Edits to a nanobody against a Synechococcus metallopeptidase domain

A loop proline, set between a threonine and a glycine, marked the binding site on the target, an M10 family metallopeptidase C-terminal domain-containing protein from Synechococcus sp. Around it lay glycine-rich loops, several acidic side chains and a short helix. The binder was a 115-residue nanobody.

Target sequence: METVLSGGTGNDNFYLGSSGNRALGGDGNDVFNVGGEAGTNYLNGGAGVDQFWLVSGSKDLPAAKQFVMDFTPGEDKVGLRGYSFADLSFTQAGSDTLLTIASTAVGHFSNTSASALNNANNFAF

Starting nanobody: QVQLVESGGALVQPGGSLRLSCAASGFTSNKYSMRWYRQAPGKEREWVAGMNTRGSYLSYEDSVKGRFTISRDDARNTVYLQMNSLKPEDTAVYYCNVKSRFMYWGQGTQVTVSS

Modelled complex:
Amino acid sequence: METVLSGGTGNDNFYLGSSGNRALGGDGNDVFNVGGEAGTNYLNGGAGVDQFWLVSGSKDLPAAKQFVMDFTPGEDKVGLRGYSFADLSFTQAGSDTLLTIASTAVGHFSNTSASALNNANNFAF
Amino acid sequence: QVQLVESGGALVQPGGSLRLSCAASGFTSNKYSMRWYRQAPGKEREWVAGMNTRGSYLSYEDSVKGRFTISRDDARNTVYLQMNSLKPEDTAVYYCNVKSRFMYWGQGTQVTVSS
């Protein structure tokens, strides 16, 4: 069963430790925190400057890659605690981009080009 | 109700130019990012160009860099794609995409580059 989490308006914080969730930030500057044991989740930032912490406080890679459905290059941020931009690999997969750290897929960015995503401006560490 | 209407698609010879327009209406906020995608027959849809909400970050697919330019007229809520030095491989339906709280898509405009 898919669980849908919605922030609505305002700046919201999501904590994602399981799998099969669809999290919708809505309006505002929202933060998505993915736990080290998390399976696949589907994340929509919505309007505003949103942060997708695919590697968060534990610094563990998630158990499965996370889907970021609406990333806006040059606006939203991907969070990768404990890593650096030099650790990242980007692969264009059709219209989407796969983000890999040390051969582990951590993020799948729907309808986002690798050339747009492959810029340090899009990341926080 | 939000509407995106693309226009400007045409049949053009290789080396020619076209300007596509995407008129956006029905938004309750004028803060949104804009993108162009294209889809050729039998191929996956691909990103062509994008612009963040403030217009300060522009991105282009490698095959169109130097030939295509994305721009925006905020007063008219219209996004443009200037396409120069067109090639047969640019033949596709071009889609405008706008992201705010939700992602909105237009119905597309056909560009055909053929001698």
């Amino acid at each position: 069963m898919e669980t849908v989490l919605s922030g609505g308006t305002g700046n919201d914080n999501f904590y994602l430790g399981s799998s099969g969730n669809r999290a919708l930030g809505g309006d505002g500057n929202d933060v998505f925190n993915v736990g080290g044991e998390a399976g696949t989740n589907y994340l929509n930032g919505g309007a505003g400057v949103d942060q997708f912490w695919l590697v968060s406080g534990s610094k563990d890679l998630p158990a499965a890659k996370q889907f970021v459905m609406d990333f806006t290059p040059g606006e939203d941020k991907v969070g990768l605690r404990g890593y650096s931009f030099a650790d990242l690999s980007f692969t264009q997969a059709g219209s989407d981009t796969l983000l890999t750290i040390a051969s582990t897929a951590v993020g799948h960015f729907s309808n986002t080009s690798a050339s747009a995503l492959n810029n340090a401006n899009n990341f926080a560490f | 109700q939000v509407q995106l209407v693309e226009s400007g698609g045409a049949l053009v010879q290789p080396g020619g130019s076209l300007r596509l327009s995407c008129a956006a209406s029905g938004f309750t906020s004028n803060k949104y990012s804009m993108r162009w995608y294209r889809q050729a027959p039998g191929k996956e849809r691909e990103w062509v160009a994008g612009m963040n909400t403030r217009g300060s970050y522009l991105s282009y697919e490698d095959s169109v860099k130097g030939r295509f330019t994305i721009s925006r007229d905020d007063a008219r809520n219209t996004v443009y794609l200037q396409m120069n030095s067109l090639k047969p491989e640019d033949t596709a339906v071009y889609y405008c995409n706008v992201k705010s709280r939700f992602m909105y898509w237009g119905q597309g405009t056909q560009v055909t580059v053929s001698s």

All structures and effects below came from computational prediction, not measurement, and real binding may differ. Residues are numbered sequentially along each chain, not by an antibody scheme. Every edit was made in the nanobody, and each mutant was compared with its parent, the best design up to that point.

(1) Tyr57His changed a CDR2 residue that lay against target Pro73 and Gly74 and hydrogen-bonded to the backbone of Ala116. The mutant was predicted to bind far more weakly than the starting design. No reliable binding arrangement emerged. Histidine is aromatic, but its smaller, more polar ring probably covered the proline and glycine less well.

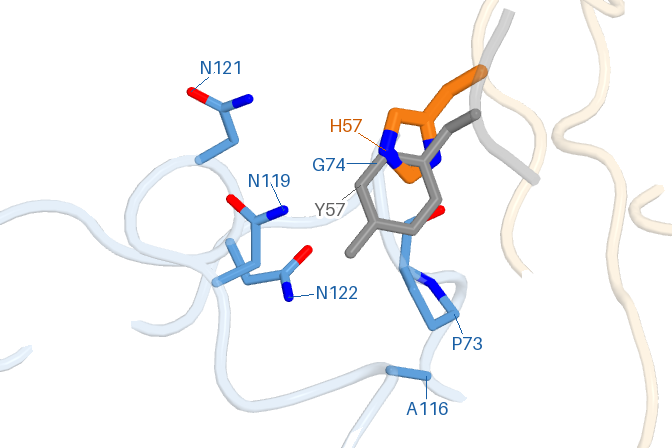
Tyr57His near target Pro73, Gly74, Ala116 and Asn119, with the old side chain in gray, the new one in orange and target residues in blue. Each close-up shows one of several predicted models, with close polar atoms joined by dashes; only those that persist from model to model count as bonds in the text.

(2) Arg35Leu + Arg101His replaced a CDR1 arginine hydrogen-bonded to target Thr72, and a CDR3 arginine that rested on Gly8, Gly26 and Asp27 and formed a salt bridge with the aspartate. The pair was expected to reduce affinity sharply. The complex could not be modelled with confidence. Leucine has no side-chain donor, and histidine is short and mostly uncharged, so either edit could have been responsible.

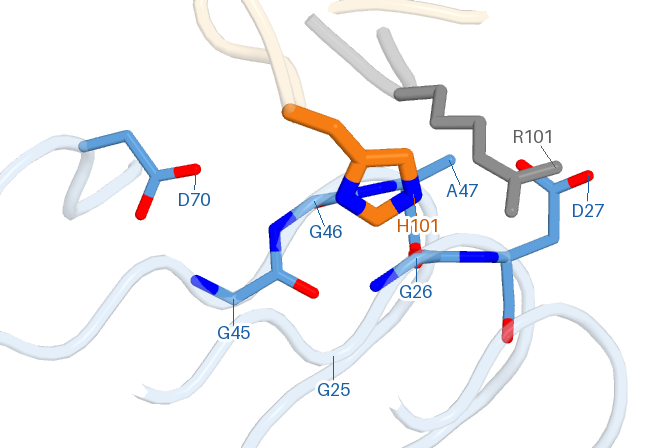
Arg101His, overlaid on the parent's pose, near target Gly26, Asp27 and Ala47.

(3) Met34Ala + Ser56Asp altered positions in CDR1 and CDR2, neither of which was in sustained contact with the target. The edits were predicted to stabilize the complex, and this mutant became the parent. The new residues made no lasting target contact either, so the interface did not explain the gain. An indirect effect on loop shape was possible.

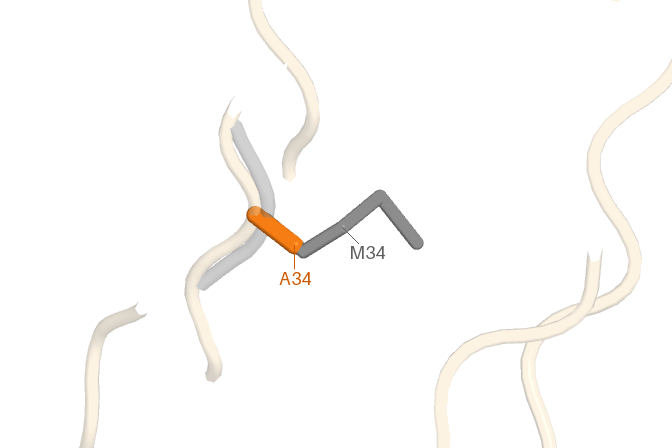
Met34Ala, with no target residue close enough to be drawn.

(4) Asn52His + Met103Val changed the CDR2 asparagine that hydrogen-bonded to the backbone of target Gly74 and the CDR3 methionine that leaned on Asp70. Much weaker binding was predicted, and the nanobody had no dependable placement. A histidine ring may not have matched the geometry of the amide, or the short, branched valine may have failed to reach Asp70.

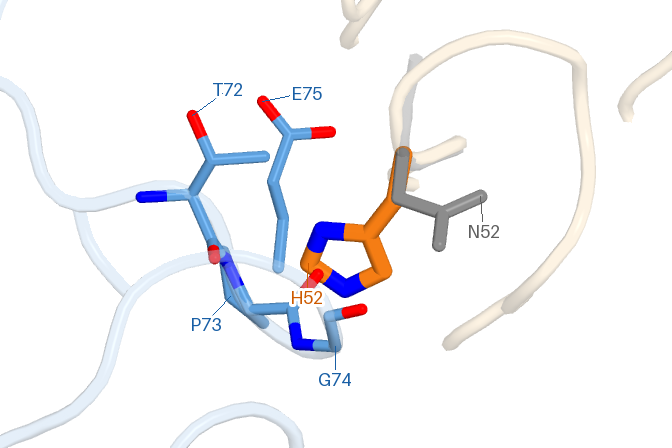
Asn52His, overlaid on the parent's pose, near target Thr72, Pro73, Gly74 and Glu75.

(5) Ser59Thr + Lys99Leu combined edits in CDR2 and CDR3. Ser59 touched target Ala116, while Lys99 formed a salt bridge with Asp76 and hydrogen-bonded to Thr72 and the backbones of Gly46 and Asp70. The combination was predicted to destabilize the complex severely, leaving its geometry unresolved. The lysine edit was the likelier cause, since leucine offered neither charge nor donors to this oxygen-rich site.

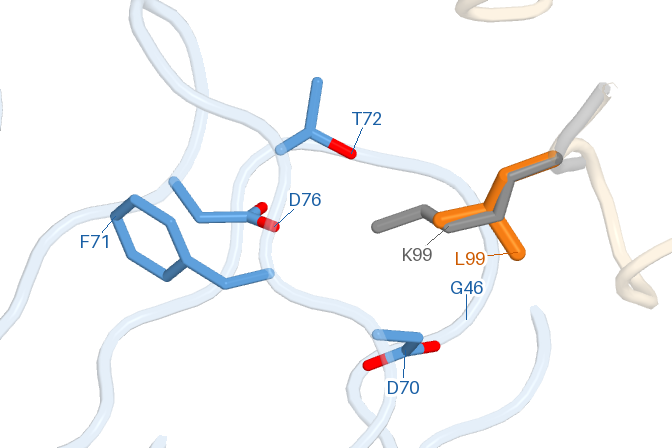
Lys99Leu, overlaid on the parent's pose, near target Gly46, Asp70, Thr72 and Asp76.

(6) Arg35Leu + Ser100Tyr + Arg101Ser affected CDR1 and CDR3. In the parent, Arg35 hydrogen-bonded to target Thr72 and the Phe71 backbone, Ser100 paired backbone to backbone with Ala47, and Arg101 met Gly8, Gly26 and Asp27. A large loss of affinity was expected. No trustworthy model of the complex resulted. Removing both arginines from an acidic interface was a plausible cause, although the bulky tyrosine could also have interfered.

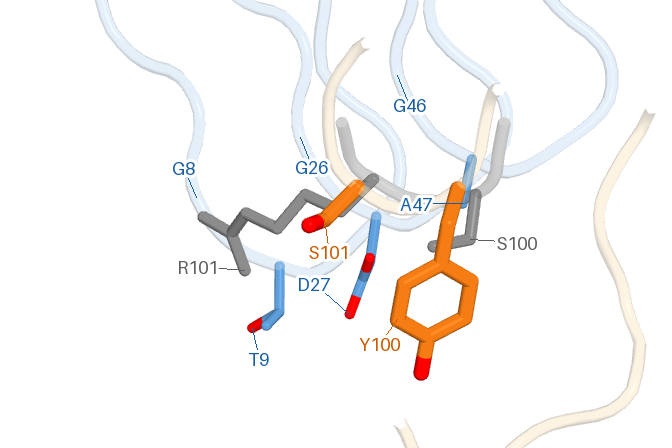
Ser100Tyr and Arg101Ser near target Gly8, Gly26, Asp27 and Ala47.

(7) Ser33His + Tyr57His + Arg101Met touched all three CDRs. Ser33 only grazed target Thr72, and Arg101 was salt-bridged to Asp27. Tyr57 covered Pro73, Gly74 and Asn119 and hydrogen-bonded to Asn119 and the Ala116 backbone. This mutant was predicted to bind much more weakly, with no clear orientation on the target. His57 had been damaging alone and may have sufficed here, though methionine also gave up the charge facing Asp27.

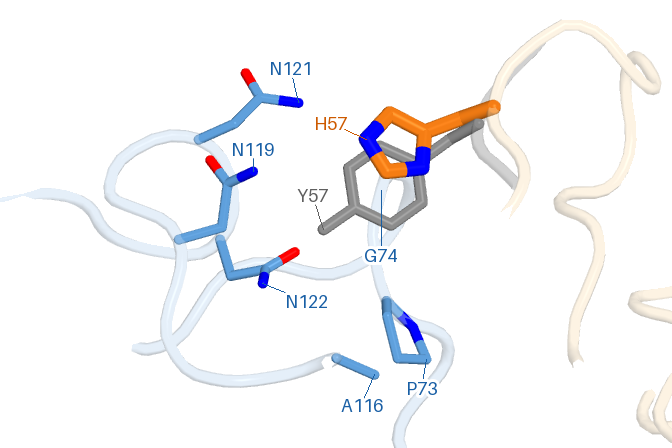
Tyr57His, overlaid on the parent's pose, near target Pro73, Gly74, Ala116 and Asn119.

(8) Tyr57Trp put a fused ring in place of the phenol that covered target Pro73 and Gly74 and hydrogen-bonded to Ala116 and Asn119. Predicted affinity was essentially unchanged, and the parent was kept. Trp57 lay against all four residues without the hydrogen bonds. This suggested that a broad aromatic face mattered more than the hydroxyl group.

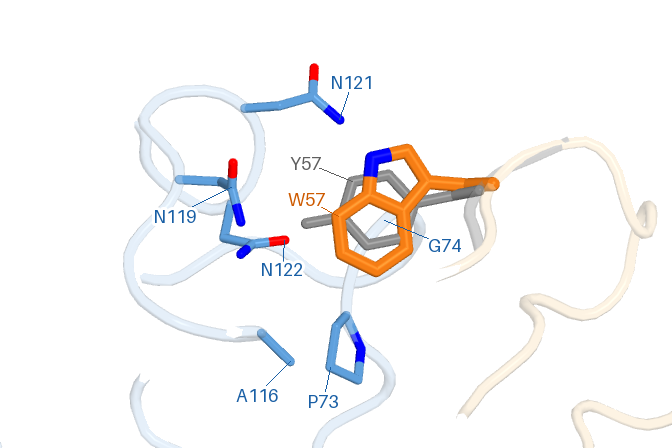
Tyr57Trp near target Pro73, Gly74, Ala116 and Asn119.

(9) Tyr57Leu substituted an aliphatic side chain for the same ring over target Pro73, Gly74 and Asn119. The edit was predicted to destabilize the complex greatly, and the nanobody found no convincing position. Hydrophobicity alone seemed insufficient, as leucine lacks the reach and flat surface that tyrosine and tryptophan share.

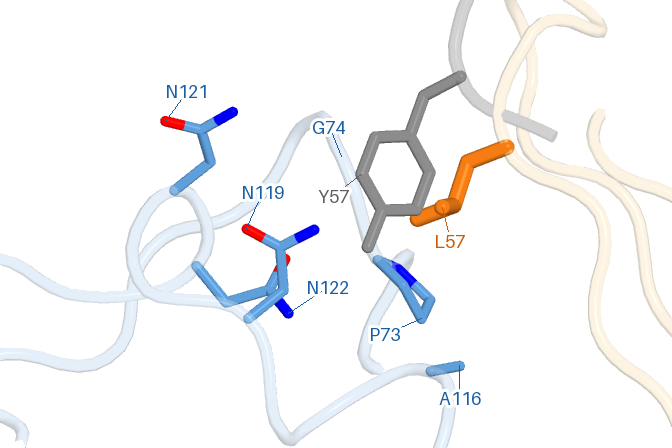
Tyr57Leu near target Pro73, Gly74, Ala116 and Asn119.

(10) Tyr57Thr placed a short, hydroxyl-bearing residue where tyrosine had spanned from target Pro73 to Asn119. It was expected to reduce affinity steeply. The mode of binding was again uncertain. Threonine probably left the proline and glycine uncovered, with its hydroxyl too close to the nanobody backbone to stand in for that of tyrosine.

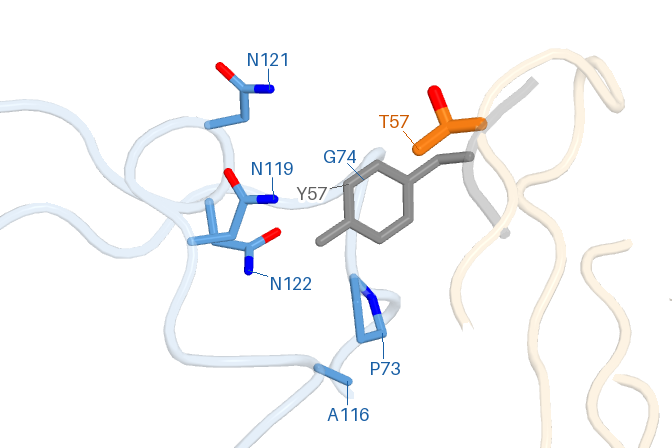
Tyr57Thr near target Pro73, Gly74, Ala116 and Asn119.

(11) Ser59Thr added a methyl group to the CDR2 residue that touched Ala116 in the target's helix. The mutant was predicted to bind more tightly and was adopted as the parent. Thr59 kept the same partner, and its methyl may have fitted more snugly against the small, nonpolar alanine. The result also pointed to Lys99Leu as the source of the loss in mutant 5.

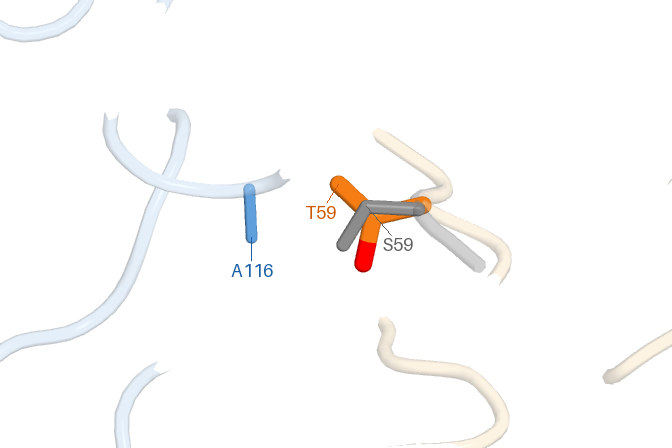
Ser59Thr beside target Ala116.

(12) Tyr57Ala + Lys99Arg + Ser100Asn changed the ring over target Pro73 and Gly74, the serine paired with the Ala47 backbone, and a lysine that was now salt-bridged to both Asp70 and Asp76. Severe destabilization of the complex was predicted, and no credible arrangement was found. Loss of the ring could have accounted for this. Whether arginine's larger charged group suited the lysine site therefore remained unknown.

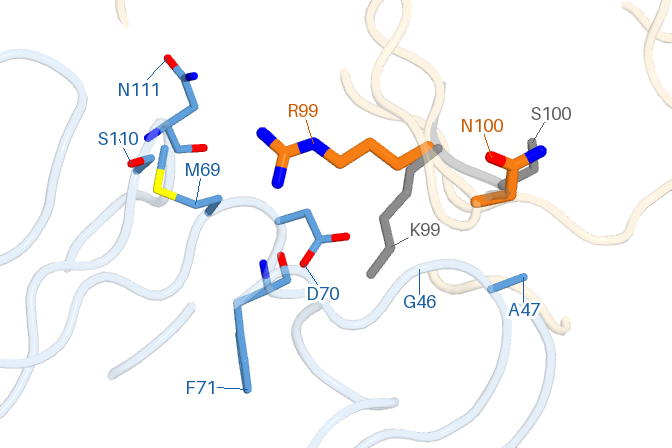
Lys99Arg and Ser100Asn, overlaid on the parent's pose, near target Gly46, Ala47, Asp70 and Phe71.

(13) Thr53Glu replaced a CDR2 residue that hydrogen-bonded to target Glu75 through both backbone and side chain. The edit was expected to reduce affinity substantially. Glu53 retained the backbone bond and pressed against Glu75, but the side-chain bond was gone. Nanobody Asn52 also came against Glu75, while Lys99 lost its packing on Gly46. Exchanging a hydroxyl donor for a carboxylate probably set up repulsion between the two glutamates.

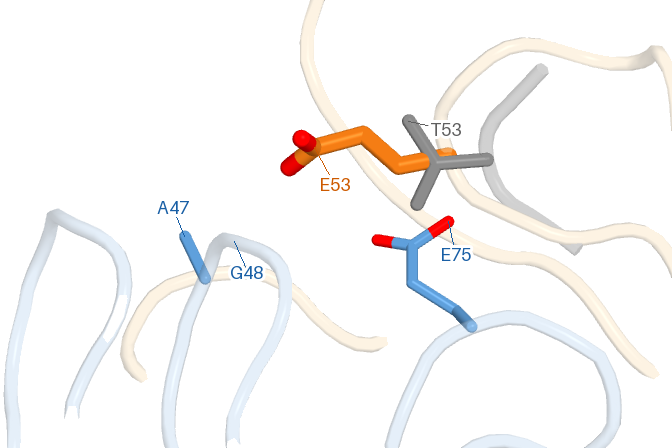
Thr53Glu near target Ala47, Gly48 and Glu75.

(14) Tyr57Asn + Ser100Ala shortened the residue that covered target Pro73 and Gly74 and hydrogen-bonded to Asn119, along with the one paired with Ala47. The mutant was predicted to bind far more weakly. Asn57 touched only Gly74, whereas Ala100 preserved the backbone bond. Nanobody Thr59 also lost its packing on Ala116, as did Lys99 on Gly46. The missing ring was the more likely cause, in line with the single edits at position 57.

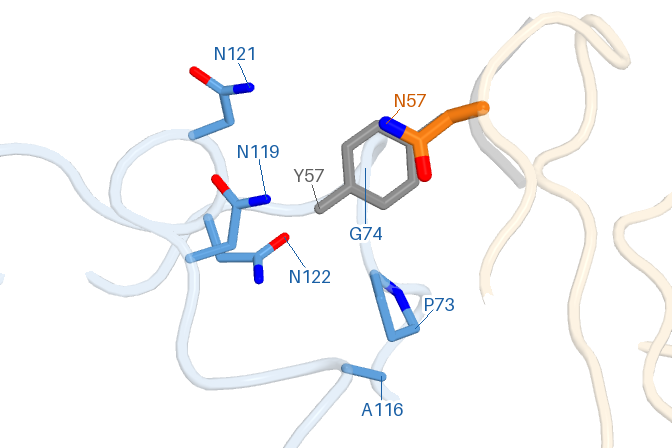
Tyr57Asn near target Pro73, Gly74, Ala116 and Asn119.

(15) Arg35Asn + Thr53Asn + Arg101Lys exchanged polar residues that bonded to the target's Phe71 backbone, Glu75 and Asp27, respectively. A major drop in affinity was expected, and the mutant could not be placed reliably. Each replacement could still donate hydrogen bonds, and lysine kept the positive charge. Reach and geometry may therefore have mattered at one or more of these positions.

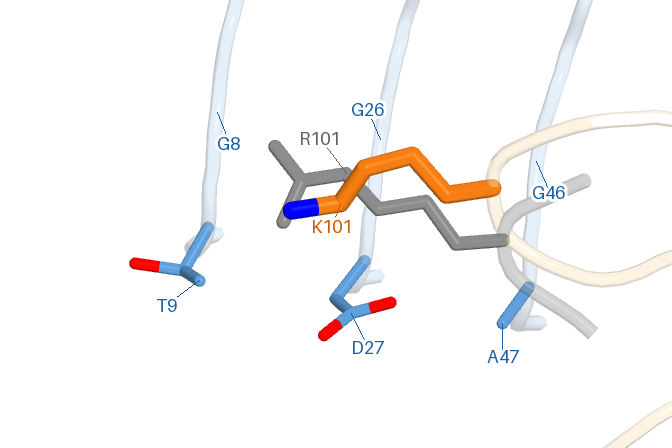
Arg101Lys near target Gly8, Gly26, Asp27 and Ala47.

(16) Ser100Leu enlarged the CDR3 residue whose main chain hydrogen-bonded to that of target Ala47. The complex was predicted to be about as stable as before, so the parent stayed. Leu100 maintained the bond, and nanobody Tyr57 gained packing on Asn119. A contact made through the backbone apparently left some freedom in the choice of side chain.

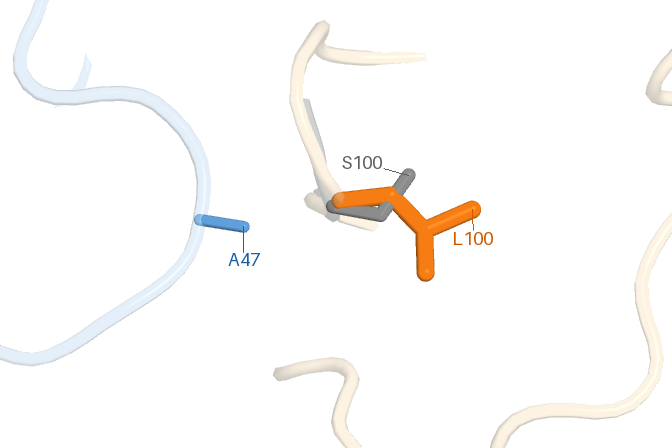
Ser100Leu beside target Ala47.

(17) Asn30His + Ser33Ala + Arg54Lys altered the margins of the interface in CDR1 and CDR2. Asn30 had no persistent target contact, Ser33 brushed target Thr72, and Arg54 brushed Glu75. Together the edits were expected to enhance affinity, and they were carried forward. His30 stayed clear of the target, and Ala33 and Lys54 remained marginal, but framework Trp47 gained contact with target Asn111. A subtle reseating of the nanobody was possible, though no single edit could be credited.

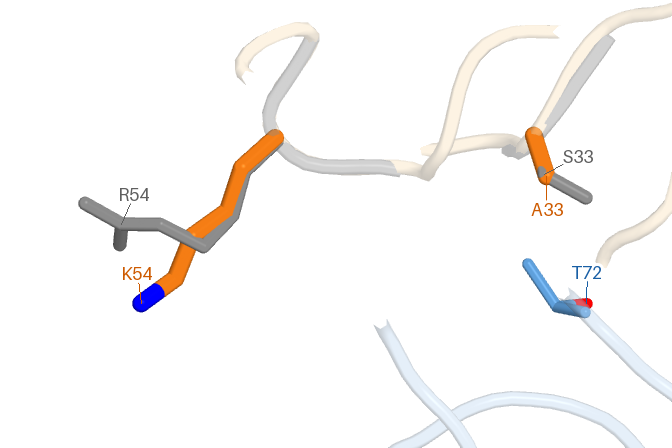
Ser33Ala and Arg54Lys, with target Thr72.

(18) Arg35Leu + Asn52Ser + Tyr57Ile replaced residues hydrogen-bonded to the target's Phe71 backbone, Gly74 backbone and Asn119, respectively, the last of them also covering Pro73 and Gly74. The edits were predicted to destabilize the complex heavily, and no well-defined pose emerged. Isoleucine probably shared the shortcomings of leucine at position 57, and the other edits may have further loosened the hold on the same loop.

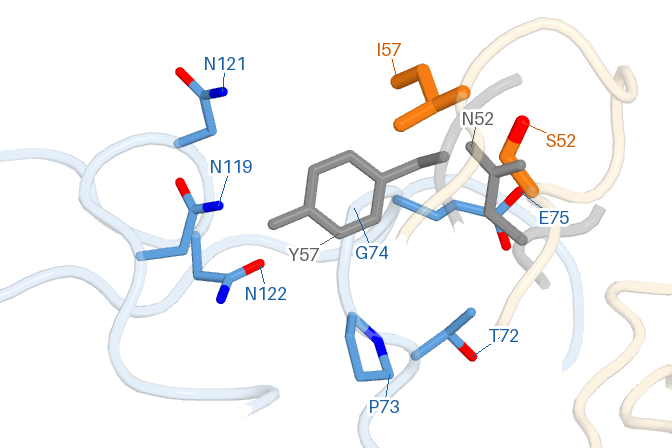
Asn52Ser and Tyr57Ile near target Thr72, Pro73, Gly74, Glu75 and Asn119.

The best design overall was mutant 17, which carried Asn30His + Ser33Ala + Met34Ala + Arg54Lys + Ser56Asp + Ser59Thr. It was predicted to bind much more tightly than the starting nanobody, although confidence in its modelled interface was only moderate.

Final nanobody: QVQLVESGGALVQPGGSLRLSCAASGFTSHKYAARWYRQAPGKEREWVAGMNTKGDYLTYEDSVKGRFTISRDDARNTVYLQMNSLKPEDTAVYYCNVKSRFMYWGQGTQVTVSS

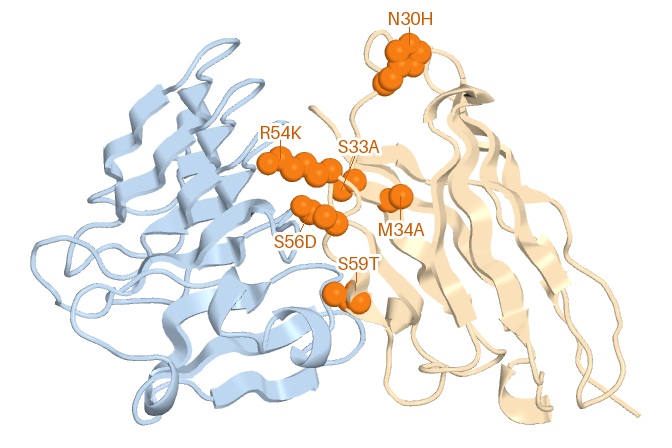
The whole final complex, with the target in pale blue, the nanobody in pale orange and side chains that differ from the start as orange spheres.

The predictions favored a large aromatic residue, tyrosine or tryptophan, at nanobody position 57 over target Pro73 and Gly74. Around it they favored Thr53 as a neutral donor to target Glu75, and threonine over serine at position 59 against Ala116. They also supported keeping Lys99 among the target's backbone oxygens, Asp76 and Thr72. Arg101 at target Asp27, Arg35 and Asn52 on the Phe71 and Gly74 backbones, and Met103 against Asp70 were retained too, but were only ever edited in combination, so their individual importance was less certain. Unedited framework residues completed the interface, with Tyr37, Arg45, Trp47 and Trp105 around target Asn111, and Glu61 hydrogen-bonded to Ser113 and Ser115.

Position 100 bound through its backbone and accepted serine or leucine, and the predicted gains came from Ser59Thr and from grouped edits at or beyond the rim of the interface. The predictions argued against a smaller or nonaromatic residue at position 57, a negative charge facing target Glu75, and removal of the positive charges directed at the target's aspartates.